Side-chain substitutions in a nanobody against the Micrococcales head-to-tail stopper

The target was the head-to-tail stopper from Micrococcales, with the sequence: MSELDDFYVHTVTVETLTGTDGYGRELFAAPVILTPPDTGVFVEQKRRMVRDANGAEVISESTVYGRPEAADLFLPGSRVTYRGATSHVLTVALNDSGDLELPDHIQVALT

The starting nanobody, numbered sequentially along its chain, was: EVQLVESGGGVVQPGGSLRLSCAASGFTHNALAWYWYRQAAGIERELIASITGLGITDYVDSVKGRFTISRDNSENTMYLQMNSLRAEDTGLYYCARIGGTIGGRNRYLDIANLYWGQGTLVTVSS

Here is the predicted structure of the unmutated complex.
Amino acid sequence: MSELDDFYVHTVTVETLTGTDGYGRELFAAPVILTPPDTGVFVEQKRRMVRDANGAEVISESTVYGRPEAADLFLPGSRVTYRGATSHVLTVALNDSGDLELPDHIQVALT
Amino acid sequence: EVQLVESGGGVVQPGGSLRLSCAASGFTHNALAWYWYRQAAGIERELIASITGLGITDYVDSVKGRFTISRDNSENTMYLQMNSLRAEDTGLYYCARIGGTIGGRNRYLDIANLYWGQGTLVTVSS
Repeated sequence: MSELDDFYVHTVTVETLTGTDGYGRELFAAPVILTPPDTGVFVEQKRRMVRDANGAEVISESTVYGRPEAADLFLPGSRVTYRGATSHVLTVALNDSGDLELPDHIQVALT
Repeated sequence: EVQLVESGGGVVQPGGSLRLSCAASGFTHNALAWYWYRQAAGIERELIASITGLGITDYVDSVKGRFTISRDNSENTMYLQMNSLRAEDTGLYYCARIGGTIGGRNRYLDIANLYWGQGTLVTVSS
């Protein structure tokens, strides 16, 4: 149990990008609802500069903070719906402090 | 060094059962997704089962109802219980996992890069 559990009060729906078909159409896994108290996230709607998986600087419009166990749902290109608005995952950062006493969490940058 | 080691393969008659294991070491997080793939001779490697960090499972139709994927994060091990085995289940079974690194803060996940075991052979033959 993370010390951040009381922080994760928001609900999102995630459709993980699984590939493309023969026409270049993106393929997505079945929707997964992440919701308090057990699987909730925190959505911060604040523009920031992030680096994507290719190292390019891009603008993120919002960030999802969540439990490390959810990291693999947020592959780059996945769809995230929050309060009826759908965005795409730009990056997933894993905050692993090692021997530091900070809680582990993920930060997911959205378009 | 990241390492995945499969075990539990062998020879079994049709209708039999096997339990495969995949032990991981050197990964920075235990909570990432795990996958089972199989490869029969002359065929492309096929994803057959997955389990997410949250424990959400998925299976290809040909194994659904017969195979069960599970994980034990305390042992850093994933399993595949295979029941009602058929001749077409014969092949080399690989575990795979999304990678990570040891230590550091604010690290990006290496999501584009799967780490692979060397495989364990399953032969279903009368």

All structures were predicted, and whether a substitution strengthened, weakened or maintained binding was assessed by computation rather than measurement.

The first trial, Thr52Glu + Leu109Ile, ranked lower than the starting design, which remained the incumbent. In the binder, Thr52 of CDR2 had touched target Leu73, while Leu109 of CDR3 had lain against target Ala71, Val92 and Leu94, sharing a backbone hydrogen bond with Val92. The variant could not be placed reliably on the target, so neither substitution could be singled out.

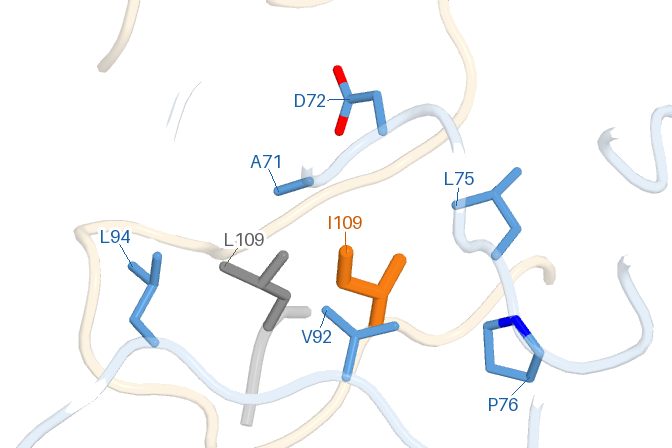
Leu109Ile is shown near target Ala71, Val92 and Leu94, with the old side chain gray, the new one orange and target residues blue. Each close-up shows one of several predicted models, with close polar atoms joined by dashes; the text goes by what most predictions agree on, which may be fewer bonds.

Ala31Phe + Thr52Tyr was predicted to bind far more tightly and became the incumbent. In CDR1, Ala31 had met only target Glu69, whereas Phe31 also reached Pro68 and Leu94. Binder Tyr52 kept the contact with target Leu73 and added Asp72. The binding orientation shifted, and binder Asp58 came against target Ala29. The two rings probably covered surface that the small residues could not reach, although this trial did not separate their contributions.

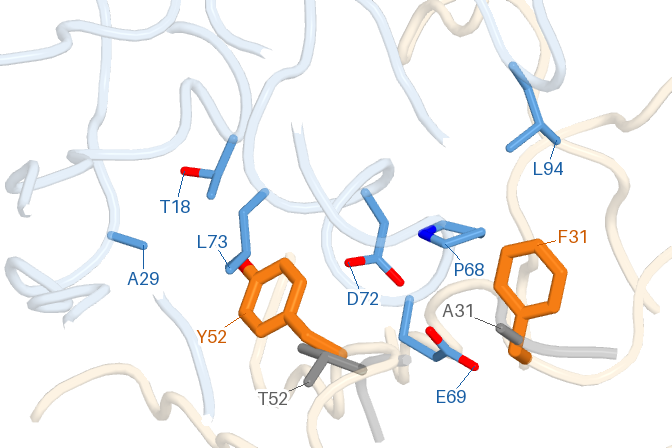
Ala31Phe + Thr52Tyr is shown with target Pro68, Glu69, Asp72, Leu73 and Leu94.

With Tyr52Asn + Leu54Asn, the design ranked far lower. In the incumbent's CDR2, Tyr52 had covered target Asp72 and Leu73, and Leu54 had rested against target Thr39, Glu69 and Ala70. Small polar amides may have been poor replacements for that nonpolar bulk, but no dependable model of the complex emerged to support this.

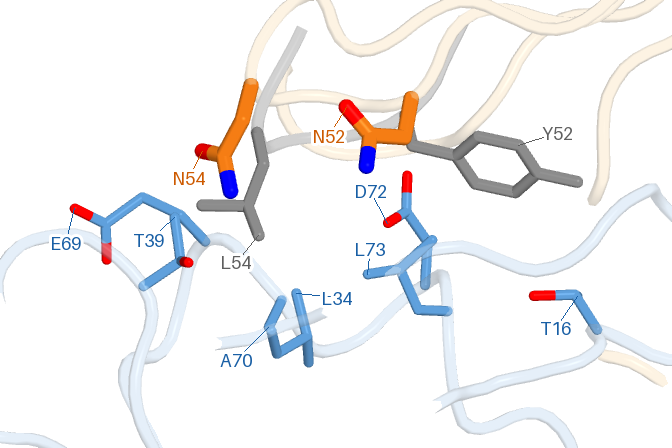
Tyr52Asn + Leu54Asn is shown with target Thr39, Glu69, Ala70, Asp72 and Leu73.

Ile98Val, in CDR3, was predicted to bind more weakly. Binder Ile98 had only grazed target Asp72 and Leu75, and valine, one carbon smaller, made no persistent contact. Even this marginal contact may therefore have contributed in this incumbent.

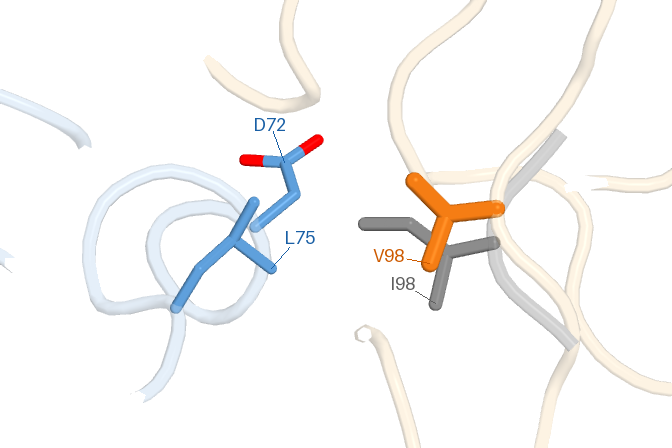
Ile98Val is shown beside target Asp72 and Leu75.

The next trial, Tyr52Trp, ranked far lower. Tryptophan stayed on target Asp72 but exchanged Leu73 for Thr16, and binder Asp58 parted from target Ala29. The larger ring apparently sat differently and disturbed the neighbouring part of CDR2, suggesting that aromatic character alone was not enough here.

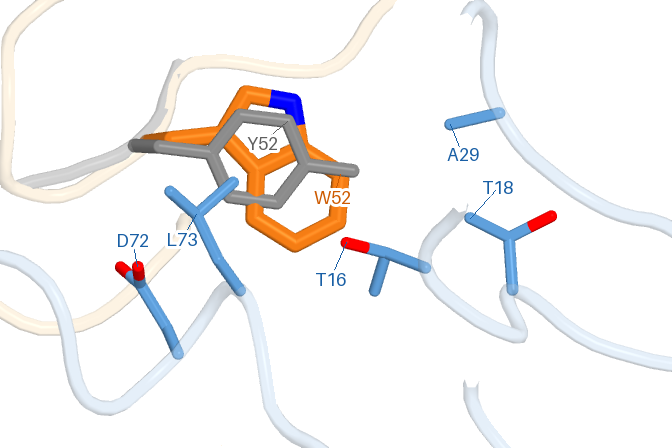
Tyr52Trp is shown with target Thr16, Ala29, Asp72 and Leu73.

Much weaker binding was predicted for Gly53Tyr. Glycine had contributed a hydrogen bond from the CDR2 backbone to target Asp72, which tyrosine retained while adding contacts with Val32, Leu34, Glu69, Ala70 and Leu73. However, binder Leu54 lost its backbone hydrogen bond with target Glu69 and its contact with Ala70, and binder Asp58 left target Ala29. Making room for the ring seemed to unseat the loop.

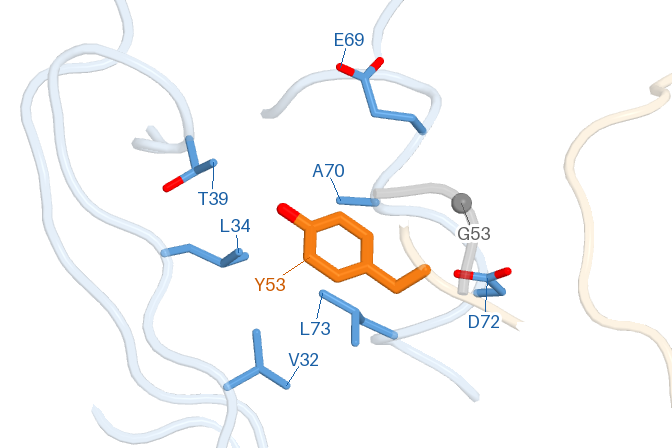
Gly53Tyr is shown among target Val32, Leu34, Glu69, Ala70, Asp72 and Leu73.

Phe31Ile ranked lower than the incumbent. Phenylalanine had spanned Pro68 and Glu69 in a target helix and Leu94 in a target strand, whereas isoleucine touched only Asp72. The contact between binder Asp58 and target Ala29 also disappeared. This supported a contribution from Phe31 itself, probably because its flat ring bridged a gap that a shorter, branched chain could not.

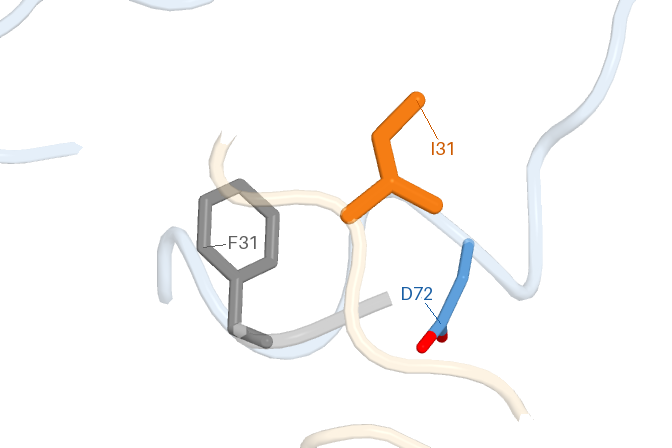
Phe31Ile is shown near target Asp72, with the old binder superimposed on the new pose.

The pair Leu54Ile + Ile111Val was predicted to bind more weakly. Binder Ile54 preserved the backbone hydrogen bond with target Glu69 and the contacts with Glu69 and Ala70, but touched Leu73 instead of Thr39. In CDR3, Val111 remained on target Leu75 while trading Thr18 for Pro76. Both positions stayed hydrophobic, so shape probably mattered at one or both.

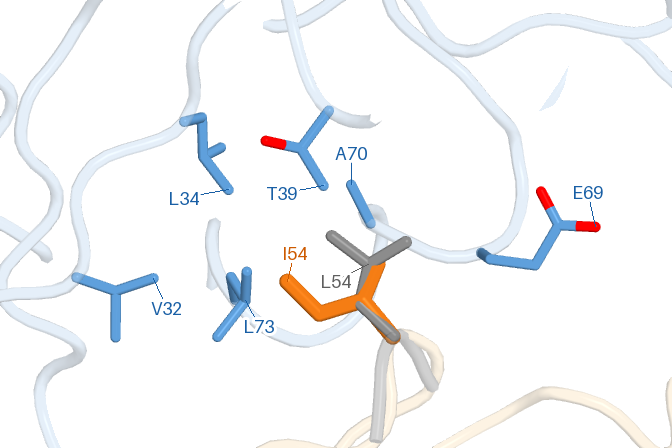
Leu54Ile is shown with target Thr39, Glu69, Ala70 and Leu73.

His29Tyr ranked higher and was carried forward alongside Phe31 and Tyr52. This CDR1 histidine had touched target Leu94, and tyrosine reached both Leu94 and Pro103. Elsewhere, binder Ile98 settled against target Leu75, and binder Arg107 against target Leu94. The larger, more hydrophobic ring plausibly suited the nonpolar leucine and proline.

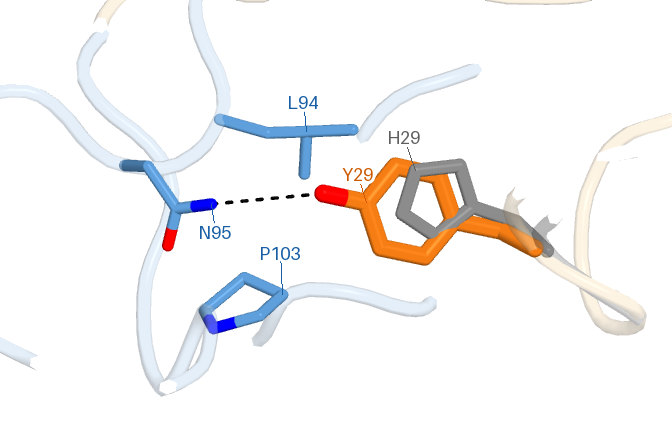
His29Tyr is shown beside target Leu94, Asn95 and Pro103.

Against this incumbent, Tyr52Trp + Arg107Asn ranked far lower. Binder Trp52 added target Thr16, this time keeping both Asp72 and Leu73. In CDR3, Asn107 retained the backbone hydrogen bond with target Leu94 but no longer lay against that residue. Binder Tyr29, Asp58 and Leu109 lost target Pro103, Ala29 and Ala71, respectively. Because tryptophan alone had already been very unfavorable, the effect of asparagine remained uncertain.

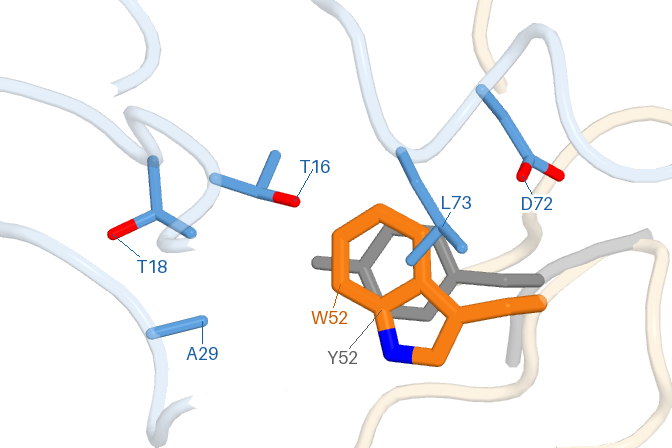
Tyr52Trp is shown near target Thr16, Thr18, Asp72 and Leu73.

Tighter binding was predicted for Arg107Leu, which joined the incumbent. Like arginine, leucine touched target Leu94 and paired with its backbone. Binder Tyr52, Asn106 and Asp110 gained contacts with target Thr16, Ala93 and Pro76, respectively, while binder Tyr29 and Tyr108 lost target Pro103 and Thr91. An uncharged, hydrophobic side chain was probably a better neighbour for Leu94, although the wider adjustments may also have helped.

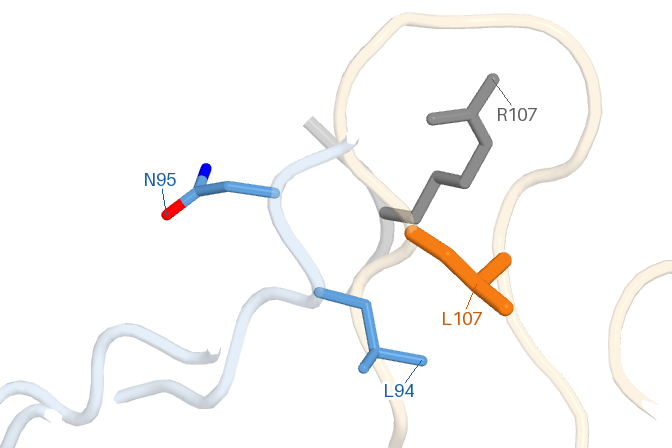
Arg107Leu is shown beside target Leu94 and Asn95.

Ile56Thr + Ile98Val ranked about level with the incumbent and was not retained. Binder Thr56, in CDR2, still touched target Val32, and binder Val98 still touched target Leu75. Valine had made no lasting contact when tried earlier, which may explain why it seemed better tolerated here, although compensation by Thr56 could not be excluded.

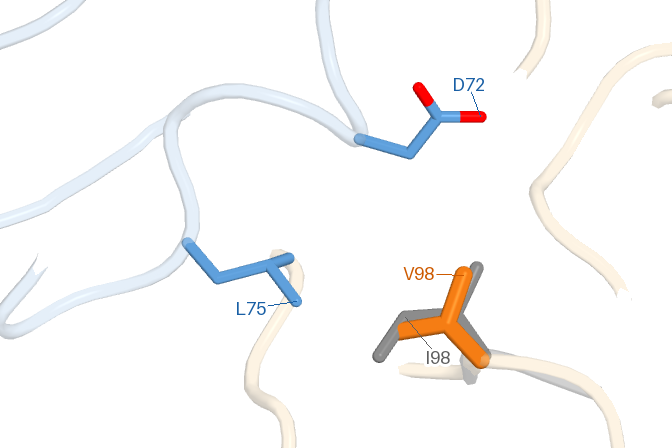
Ile98Val is shown with target Asp72 and Leu75.

The CDR2 pair Gly53Ser + Asp58Asn was predicted to bind more weakly. Binder Asn58 preserved the contact with target Ala29 and the hydrogen bond to the Ala30 backbone. Binder Ser53 added a contact with target Glu69 and a further hydrogen bond to Asp72, but neighbouring Leu54 lost target Thr39 and its backbone bond with Glu69. The resemblance to Gly53Tyr implicated serine, without isolating it.

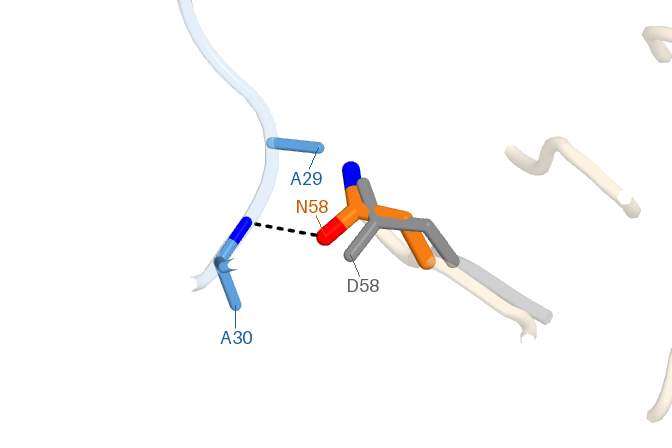
Asp58Asn is shown beside target Ala29 and Ala30.

Leu54Glu placed the design far lower in rank. Glutamate remained against target Glu69 and Ala70 but lost Thr39 and the backbone hydrogen bond with Glu69. Binder Tyr29 and Phe31 gained target Pro103, while binder Asp110 left target Pro76. Putting a negative charge beside target Glu69, in place of a nonpolar side chain, was a likely cause.

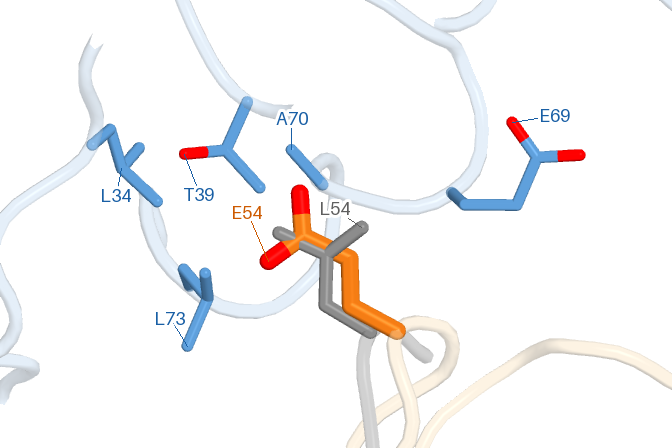
Leu54Glu is shown with target Thr39, Glu69 and Ala70.

Predicted binding was essentially unchanged by Ile102Arg, and the incumbent stood. This CDR3 isoleucine had made no consistent contact, whereas arginine reached target Asp96 and formed a salt bridge. The attraction may have been offset by the cost of shedding water and immobilising a flexible side chain.

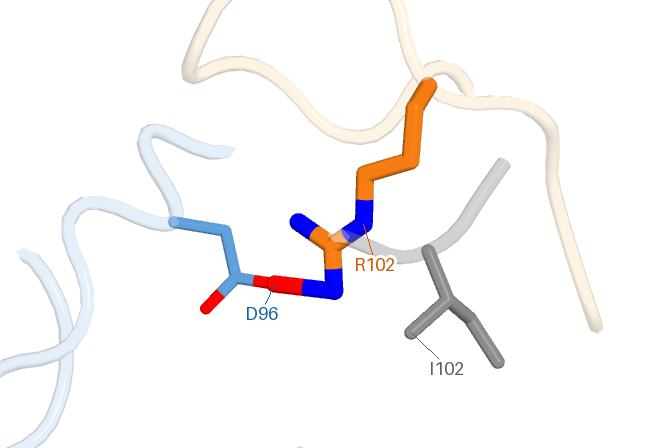
Ile102Arg is shown near target Asp96, with the old binder superimposed on the new pose.

Leu107Trp ranked about the same, so leucine was kept. Tryptophan preserved both the contact and the backbone hydrogen bond with target Leu94. Binder Leu32, Tyr108 and Leu109 gained target Asp72, Thr91 and Leu75, respectively, without evident benefit. Position 107 thus seemed to accept hydrophobic side chains of quite different sizes.

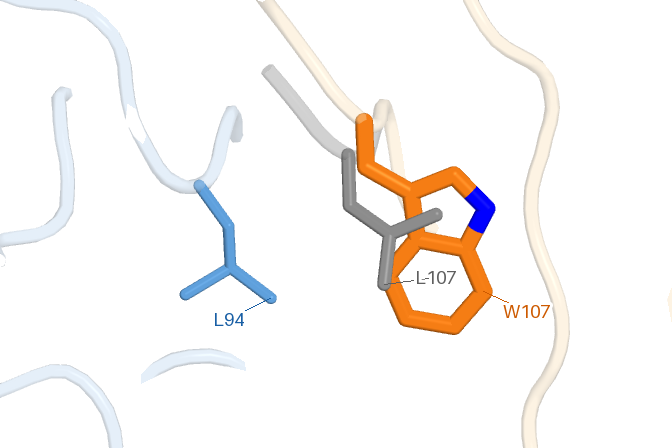
Leu107Trp is shown beside target Leu94.

For Gly53Ser + Leu54Phe, the prediction was weaker binding. Binder Ser53 added hydrogen bonds to target Asp72 and the Glu69 backbone. Binder Phe54 kept target Thr39 and Ala70 and reached Leu34 and Leu73, but lost both its contact and its backbone bond with Glu69. Binder Tyr52 and Asp58 engaged target Thr18 while giving up Leu73 and the Ala30 hydrogen bond, respectively, and binder Ile111 left target Leu75. The new interactions apparently did not make up for the original arrangement of CDR2.

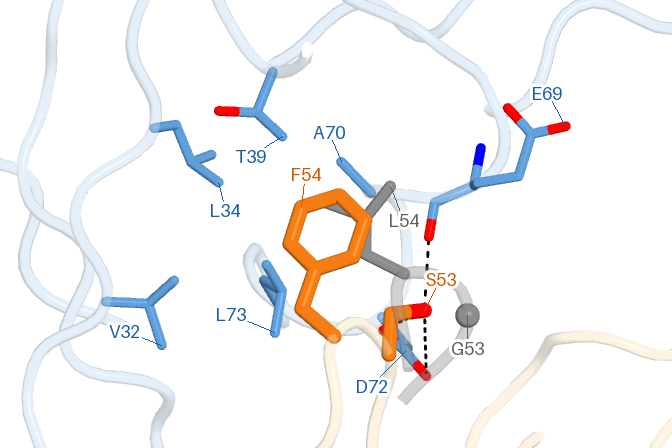
Gly53Ser + Leu54Phe is shown among target Leu34, Thr39, Glu69, Ala70, Asp72 and Leu73.

Asn106Ala made no clear difference to the ranking and was not carried forward. This CDR3 asparagine had touched target Ala93 and hydrogen-bonded to Asn95. Alanine simply rested against Asn95, and binder Tyr108 regained target Thr91. The hydrogen bond seemed dispensable, perhaps because water could satisfy the same groups.

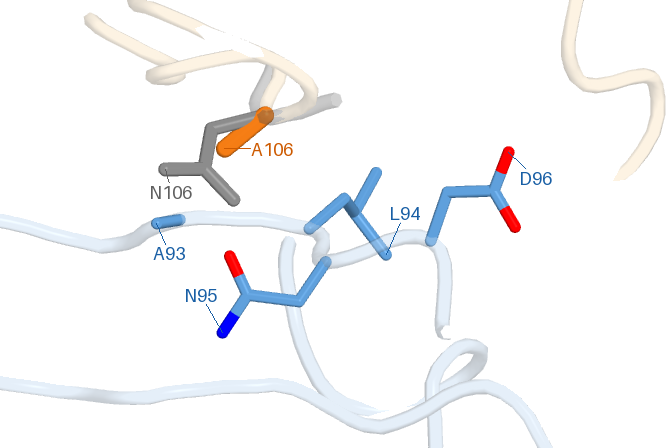
Asn106Ala is shown with target Ala93, Leu94, Asn95 and Asp96.

Leu109Trp was predicted to bind far more weakly. Leucine had fitted among target Ala71, Asp72, Val92 and Leu94. Tryptophan touched Ala71, Leu75 and Val92 but lost the backbone hydrogen bond with Val92. Binder Leu107 also lost its backbone bond with target Leu94, and binder Tyr108 and Asp110 separated from target Ala93 and Pro76. The bulky ring probably prised CDR3 away from the target strand.

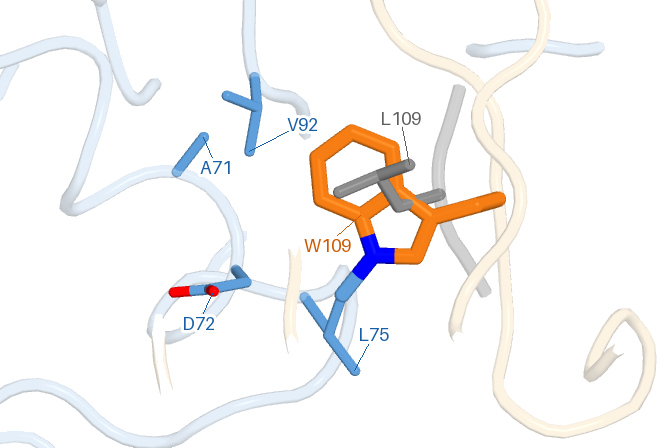
Leu109Trp is shown with target Ala71, Asp72, Leu75 and Val92, with the old binder superimposed on the new pose.

The best design of the series carried His29Tyr + Ala31Phe + Thr52Tyr + Arg107Leu. It ranked far higher than the start, and its interface was predicted with confidence. Its sequence was: EVQLVESGGGVVQPGGSLRLSCAASGFTYNFLAWYWYRQAAGIERELIASIYGLGITDYVDSVKGRFTISRDNSENTMYLQMNSLRAEDTGLYYCARIGGTIGGRNLYLDIANLYWGQGTLVTVSS

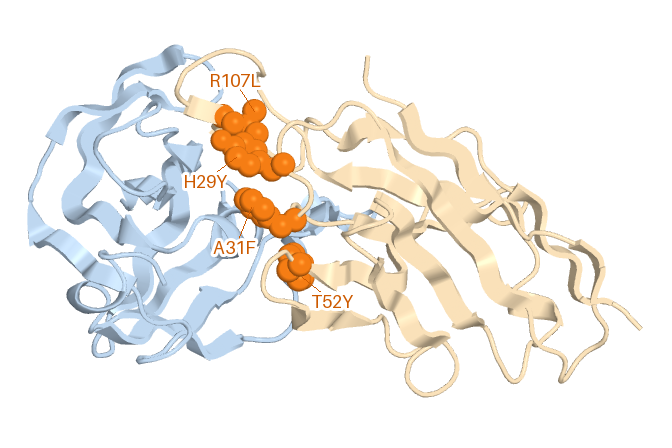
The whole final complex is shown with the target pale blue, the binder pale orange and the side chains that differ from the start as orange spheres.

Overall, the predictions favored a binder that laid aromatic and nonpolar side chains over the target helix from Pro68 to Leu73 and the strand around Leu94. In CDR1, this meant tyrosine at 29 and phenylalanine at 31. In CDR2, it meant tyrosine at 52, glycine at 53 and leucine at 54, with the backbone hydrogen-bonded to target Asp72 and Glu69. In CDR3, it meant leucine or tryptophan at 107 and leucine at 109, whose backbones paired with target Leu94 and Val92.

The predictions disfavored tryptophan at binder positions 52 and 109 and a negative charge at 54, and every variant with a side chain at 53 ranked lower. Adding a salt bridge at 102 or removing a hydrogen bond at 106 changed little. The favored side chains were those that covered the target's nonpolar surface while leaving the backbone hydrogen bonds of CDR2 and CDR3 in place.